Mutating a nanobody against an archaeal HTH domain-containing protein

The surface covered by the nanobody was mostly helical, with an adjoining turn and a loop near the end of the chain, and it mixed charged side chains with hydrophobic ones. It belonged to an HTH domain-containing protein from a Candidatus Aenigmatarchaeota archaeon. All structures and binding outcomes here were predictions, and none was checked by experiment.

The target sequence, possibly one domain of the protein: MKNNFRERILELLKSRPDGLTILDISIQLRANRNTITKYIYELSGAGVINQRRIGVAKLCSLSKYARRDK

The starting nanobody: QVQLVESGGGLVQAGGSLRLSCAASGSGFTIYGSGWYRQAPGKERELVAAIARSGSTYYADSVKGRFTISRDNAKNTVYLQMNSLKPEDTAVYYCNFRVRYPGASPDDIEQYWGKGTPVTVSS

Structure prediction before any mutation:
Amino acid sequence: MKNNFRERILELLKSRPDGLTILDISIQLRANRNTITKYIYELSGAGVINQRRIGVAKLCSLSKYARRDK
Amino acid sequence: QVQLVESGGGLVQAGGSLRLSCAASGSGFTIYGSGWYRQAPGKERELVAAIARSGSTYYADSVKGRFTISRDNAKNTVYLQMNSLKPEDTAVYYCNFRVRYPGASPDDIEQYWGKGTPVTVSS
């Protein structure tokens, strides 16, 4: 297994509640964009993150259902 | 259309265990994820555990180490093993399936929710 990207993405998004684009995430994690896209798709399909469009950007954020602290 | 049947809830004393099951009926869809959510009175529904299509699992911090999500893909069934239960776990538990039908846009993930199964943990 060449990655812990699932956890790293979730930790990054926890610190950025306004959200990040896939490009932002790939830059911050120093990872291939296609790899990050694959994990974003998996996490979104599981309902752990949401993607939303703001203007021309598509922002990834933790779904409110995935946030630990109330 | 997907129909969800939940079971396994009930009343249990603190420290006890319960196992929830949720079976999805129907065909012609791809399951992209499934999970368990809960809602206590006066609170928002929260994710308890999720399992992705890959099999990777995700847990709320409040249940990590105590709850285990699993699935049986042949039966389209998801399970939640709840150990070391606390009164704070008292809630209605809902299963959720996230599916996509052939020909739908990649962004068209449909969600189906169970009707809910009450869990009460007494001290």

At the start, the binder's CDR2 loop lay against target Arg6, Leu10, Glu42, Leu43 and Val48. CDR1 met target Tyr41 and Gly45, CDR3 reached Ala46, Gly47 and Lys58, and the framework rested on Tyr65 and Ala66. This design was the first parent, meaning the best design so far, from which each mutant was made and against which it was judged.

Ser54Glu, in CDR2, was predicted to bind worse. The serine had hydrogen-bonded to target Glu42, whereas the mutant could not be placed reliably. Repulsion between neighbouring carboxylates was a plausible cause.

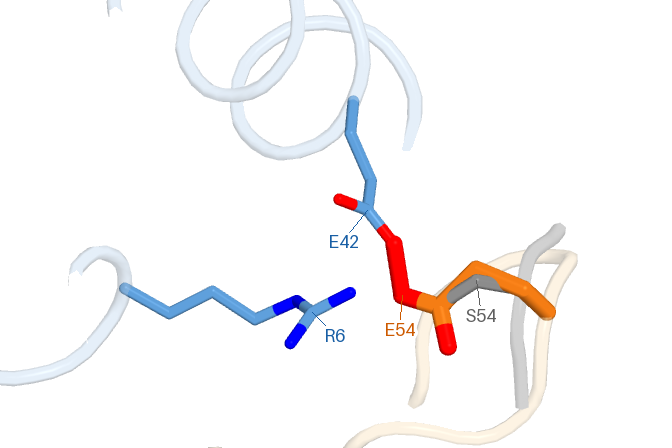
Ser54Glu beside target Arg6 and Glu42, with the old side chain gray, the new one orange and target residues blue. Dashes in these pictures mark polar contacts in a single prediction; only those that persist from model to model count as bonds in the text.

Ser56Gln, also in CDR2, made the modelled interaction far stronger. Glutamine gave up the serine's hydrogen bonds to target Arg6 and Glu42 and lay against both residues. Elsewhere, binder Gly33 gained a backbone-to-backbone hydrogen bond with target Gly45, and binder Trp113 met target Tyr65, suggesting a better seating of the whole nanobody. This mutant became the parent.

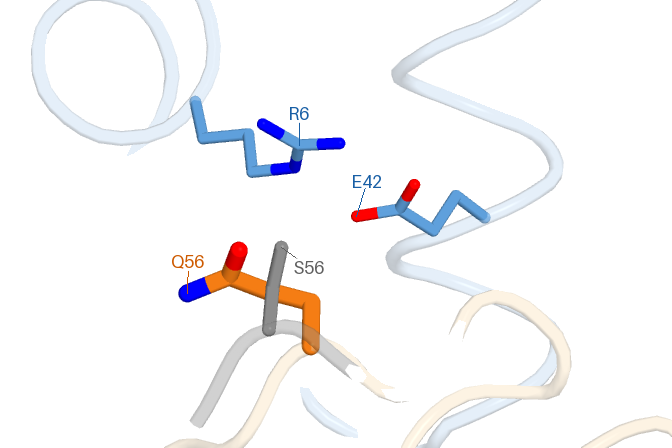
Ser56Gln with target Arg6 and Glu42.

With Ala52Ser in CDR2, the modelled interface deteriorated. Serine kept the alanine's contact with target Glu42 and added a hydrogen bond to it. Perhaps that bond did not repay the cost of taking a hydroxyl out of water.

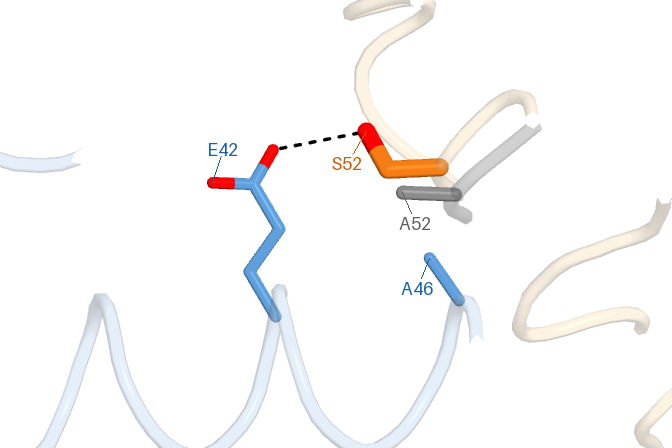
Ala52Ser with target Glu42 and Ala46.

Tyr32Phe, in CDR1, left predicted binding about the same and was not kept. In this parent the tyrosine only grazed target Gly45 and Ala46, as did phenylalanine, so the hydroxyl appeared to contribute little.

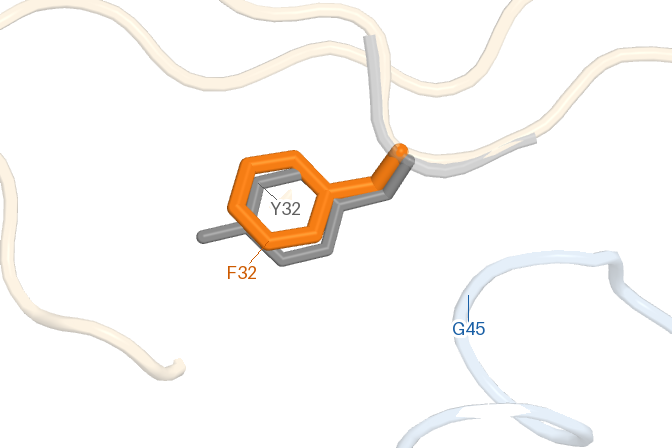
Tyr32Phe near target Gly45.

Gly33Asn, at the next CDR1 position, was predicted to bind far worse. Glycine had bonded to the backbone of target Gly45, and the mutant had no dependable binding arrangement. Such a close approach of main chains probably left little room for a side chain.

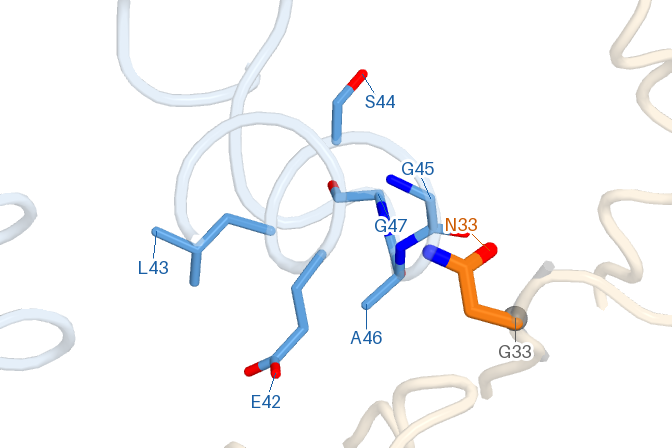
Gly33Asn laid onto the parent's pose, with target Glu42 through Gly47.

Combining Gly33His with Ser54Ala made the modelled interaction much weaker. The original residues had hydrogen-bonded to target Gly45 and Glu42, respectively, and the mutant's placement was uncertain. Either the bulky ring or the missing hydroxyl could have been responsible.

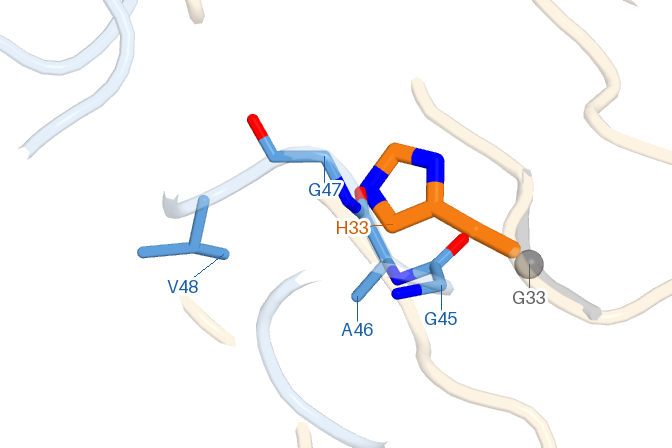
Gly33His laid onto the parent's pose, with target Gly45 through Val48.

The modelled interface improved with Gln56Trp in CDR2 and Asp107Trp in CDR3. Trp56 kept contact with target Arg6 and exchanged Glu42 for Leu10, Leu43 and Val48, a hydrophobic patch suited to a broad indole ring. Trp107 lost the aspartate's salt bridge to target Lys58 and found no lasting partner. Binder Leu47 gained target Val48, while binder Tyr58 left Leu43. The contacts pointed to position 56, although this pair could not settle the credit. Both mutations were carried forward.

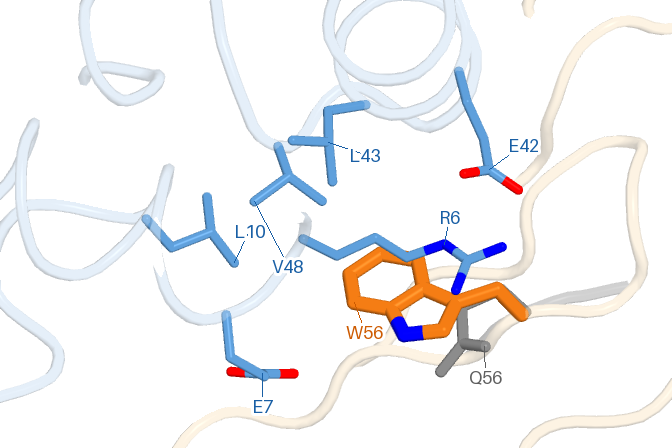
Gln56Trp with target Arg6, Leu10, Glu42, Leu43 and Val48.

Tyr32Ile together with Ile109Leu in CDR3 made no real difference to predicted binding. Ile32 settled against target Gly45, and residue 109 still only brushed target Ser44 and Gly45. Binder Trp107 picked up a hydrogen bond to target Tyr41 and contact with Gln51, without evident benefit. The parent was retained.

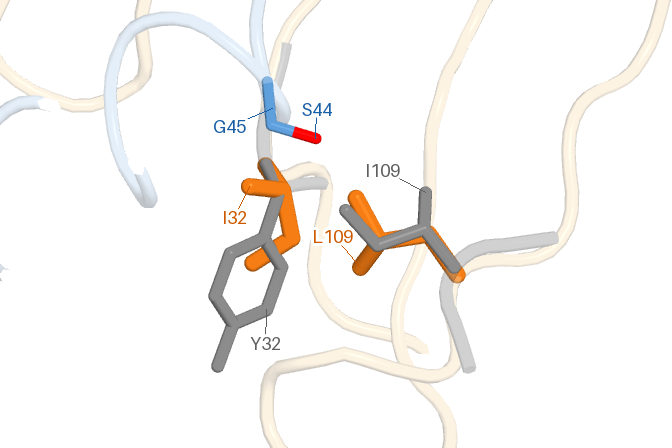
Tyr32Ile and Ile109Leu near target Ser44 and Gly45.

A mutant carrying Ser54Asn and the CDR3 mutation Arg98Gly was predicted to bind much worse. Arg98 had hydrogen-bonded to the backbone of target Ser44 and lain across Gly45 and Gly47, while binder Ser54 had held target Glu42. With both changed, no trustworthy complex emerged, and their effects could not be separated.

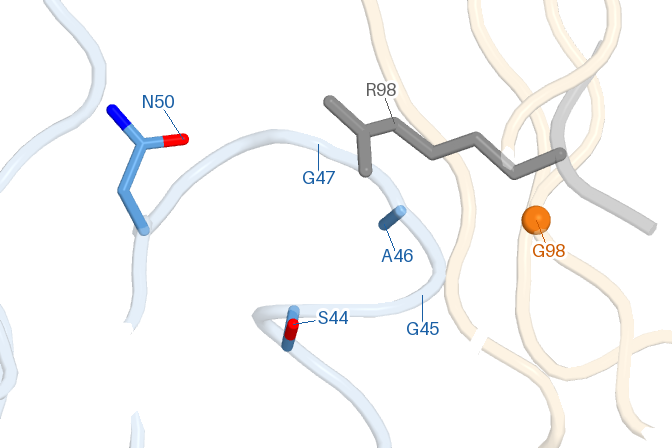
Arg98Gly with target Ser44 through Gly47 and Asn50.

Arg98Tyr alone weakened the modelled interaction. The ring covered target Gly45, Ala46 and Gly47 but did not replace the hydrogen bond to Ser44, and binder Ala50 lost touch with target Ala46. This turn seemed to favor a flexible donor able to reach its backbone carbonyls.

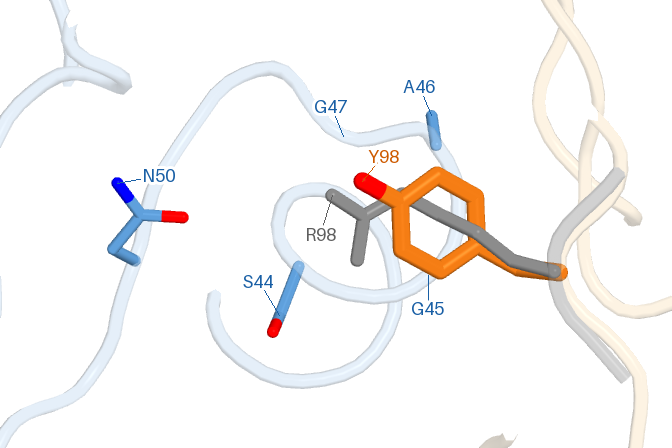
Arg98Tyr with target Ser44 through Gly47 and Asn50.

Under Gly33Arg, the modelled interface deteriorated sharply. As with asparagine, the backbone pairing with target Gly45 gave way to an uncertain placement, again consistent with a lack of space.

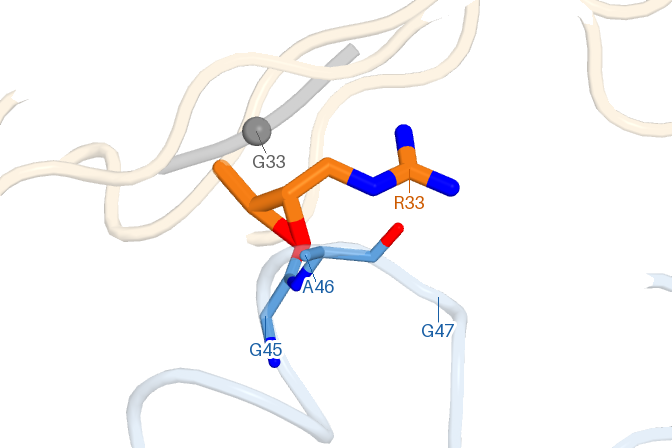
Gly33Arg beside target Gly45, Ala46 and Gly47.

Ser54Ile with Arg98Ser gave a far weaker modelled interaction. Isoleucine touched target Glu42 but had no hydroxyl to bond with it. Ser98 bonded to the backbone of target Gly45, yet lacked the arginine's reach to Ser44 and Gly47. Both losses may have mattered.

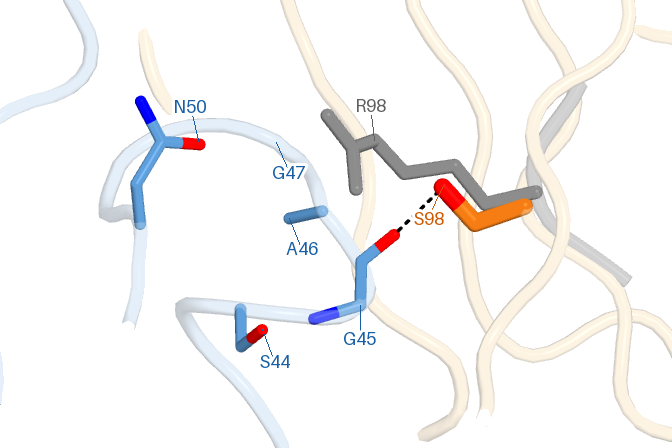
Arg98Ser with target Ser44 through Gly47 and Asn50.

Trp56Phe was predicted to bind worse. The smaller ring kept target Arg6, Leu10 and Leu43 and added Glu7, but lost Val48. The nanobody shifted, with framework Tyr37 and Arg45 moving from target Tyr65 to Ala66. Aromatic character alone was apparently not enough to fill the patch as tryptophan had.

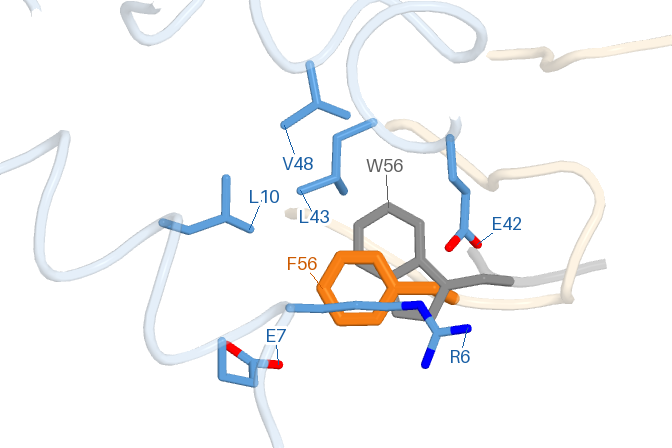
Trp56Phe with target Arg6, Glu7, Leu10, Leu43 and Val48.

Tyr32Arg strengthened the modelled interaction. Where tyrosine had skimmed the surface, arginine lay along target Tyr41 and Gly45 and hydrogen-bonded to both the backbone and the side chain of Tyr41. CDR3 also engaged further: Arg98 bonded to the backbone of target Gly45, the Pro106 backbone bonded to target Tyr41, and Trp107 reached target Thr37. Arginine's length and donor groups probably supplied what phenylalanine and isoleucine could not. This mutant became the parent.

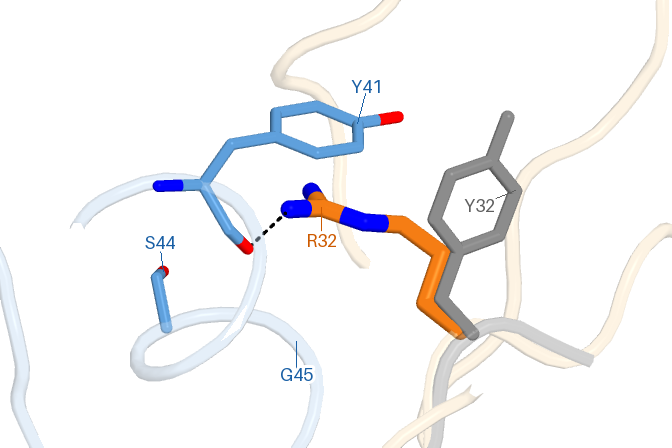
Tyr32Arg with target Tyr41, Ser44 and Gly45.

Gly33Ser plus Ala52Val caused a large deterioration of the modelled interface. Ser33 still bonded to the backbone of target Gly45, Val52 still met Glu42, and both touched Ala46. However, binder Arg32 lost its hold on target Gly45 and the Tyr41 backbone, and binder Ala50 left target Ala46. The added bulk may have pushed these neighbours away.

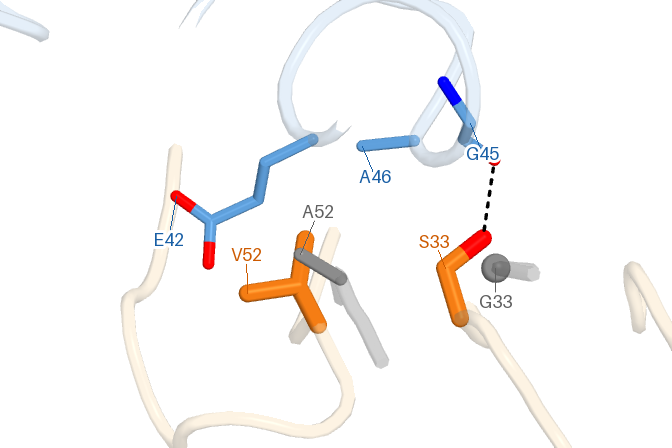
Gly33Ser and Ala52Val with target Glu42, Gly45 and Ala46.

Trp56Gln paired with Trp107Phe was predicted to bind far worse. Gln56 retained only target Arg6, abandoning the hydrophobic patch. Phe107 kept target Tyr41 and Gln51 but lost the tryptophan's contacts with Thr37 and Ile40, so coverage shrank at both sites.

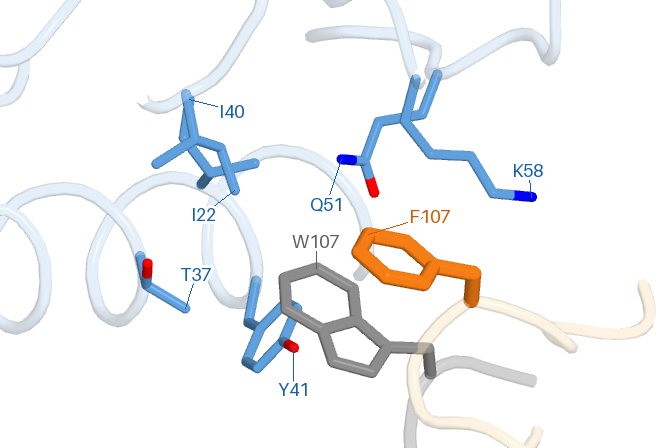
Trp107Phe with target Thr37, Ile40, Tyr41 and Gln51.

The modelled interaction became much weaker with Arg32Gln and Gly33Tyr. Gln32 made no persistent contact in place of the arginine's bonds to target Tyr41. Tyr33 lay over target Glu42, Gly45 and Ala46 without the backbone pairing. The nanobody moved, possibly to accommodate the ring, and a new salt bridge from binder Asp61 to target Lys14 did not make up the loss.

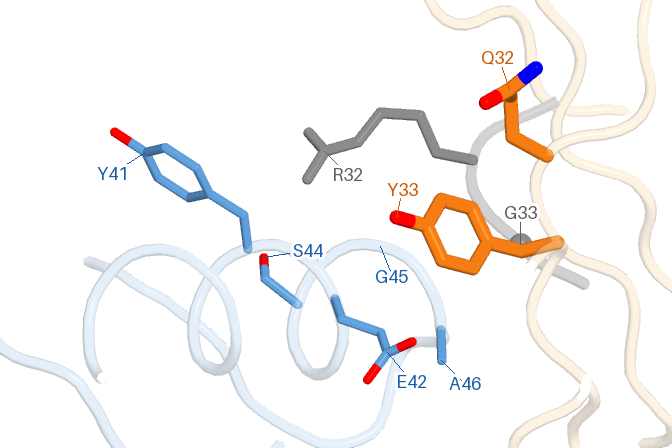
Arg32Gln and Gly33Tyr with target Tyr41, Glu42, Gly45 and Ala46.

Trp56Gln by itself was predicted to bind far worse. Residue 56 again lost target Leu10, Leu43 and Val48. Binder Tyr58 gained contact with target Leu43 and Ala46 and a hydrogen bond to Glu42, evidently too little to compensate. Because Trp107 stayed, this mutant isolated the importance of Trp56 in this parent.

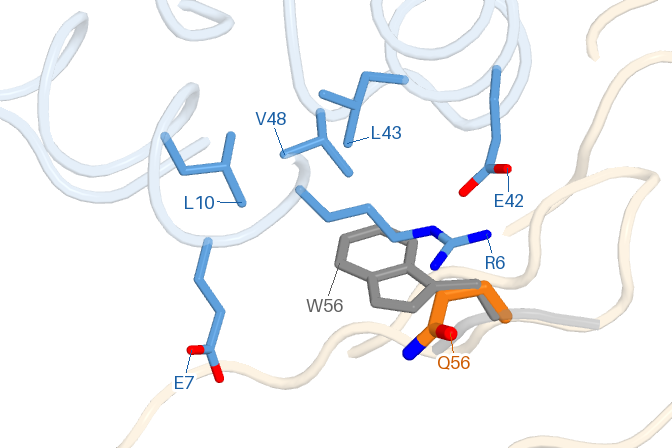
Trp56Gln with target Arg6, Leu10, Leu43 and Val48.

With Ile51Pro and Tyr58Gly, both in CDR2, the modelled interface deteriorated greatly. Ile51 had made only glancing contact with target Ala46, whereas Tyr58 had covered target Leu10 and Val48. The mutant could not be positioned with confidence. Proline may have distorted the backbone, and glycine removed a ring from the hydrophobic patch, but neither was tested alone.

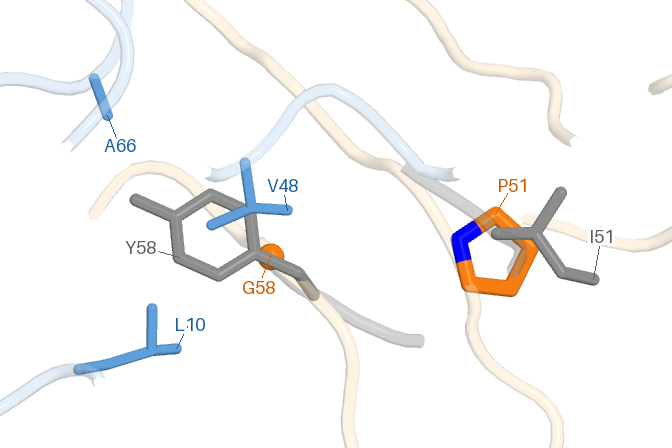
Ile51Pro and Tyr58Gly laid onto the parent's pose, with target Leu10, Val48 and Ala66.

The best design overall carried Tyr32Arg, Ser56Trp and Asp107Trp. It was predicted to bind far better than the start, and its interface was modelled with confidence.

Its sequence: QVQLVESGGGLVQAGGSLRLSCAASGSGFTIRGSGWYRQAPGKERELVAAIARSGWTYYADSVKGRFTISRDNAKNTVYLQMNSLKPEDTAVYYCNFRVRYPGASPWDIEQYWGKGTPVTVSS

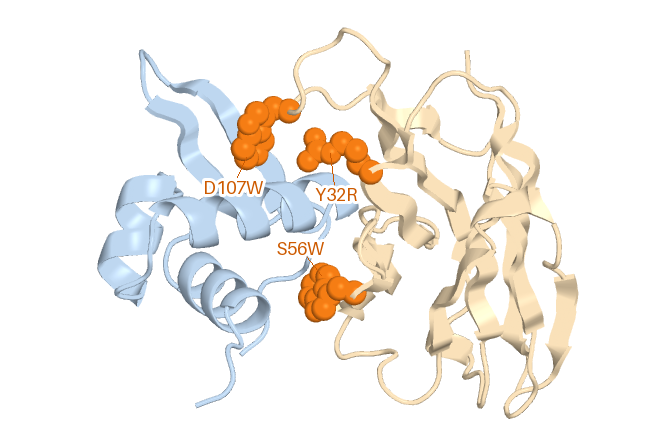
The final complex, with the target pale blue, the binder pale orange and side chains that differ from the start as orange spheres.

For this target, the predictions favored a large aromatic at binder position 56, with tryptophan spanning target Arg6, Leu10, Leu43 and Val48 beside binder Tyr58. They also favored long hydrogen-bond donors, arginine in both cases, at position 32 for target Tyr41 and at 98 for the backbone of target Ser44 and Gly45. Small residues suited the closest approaches: glycine at 33 against target Gly45, and alanine at 52 and serine at 54 against target Glu42. Binder Trp107 covered target Thr37, Ile40, Tyr41 and Gln51, and the framework enclosed target Tyr65, though neither contribution was isolated. The changes to avoid, by these predictions, were adding a side chain at 33, placing an acid at 54 or a hydroxyl at 52, shrinking residue 56, and trading the backbone bonds of Arg98 for packing alone.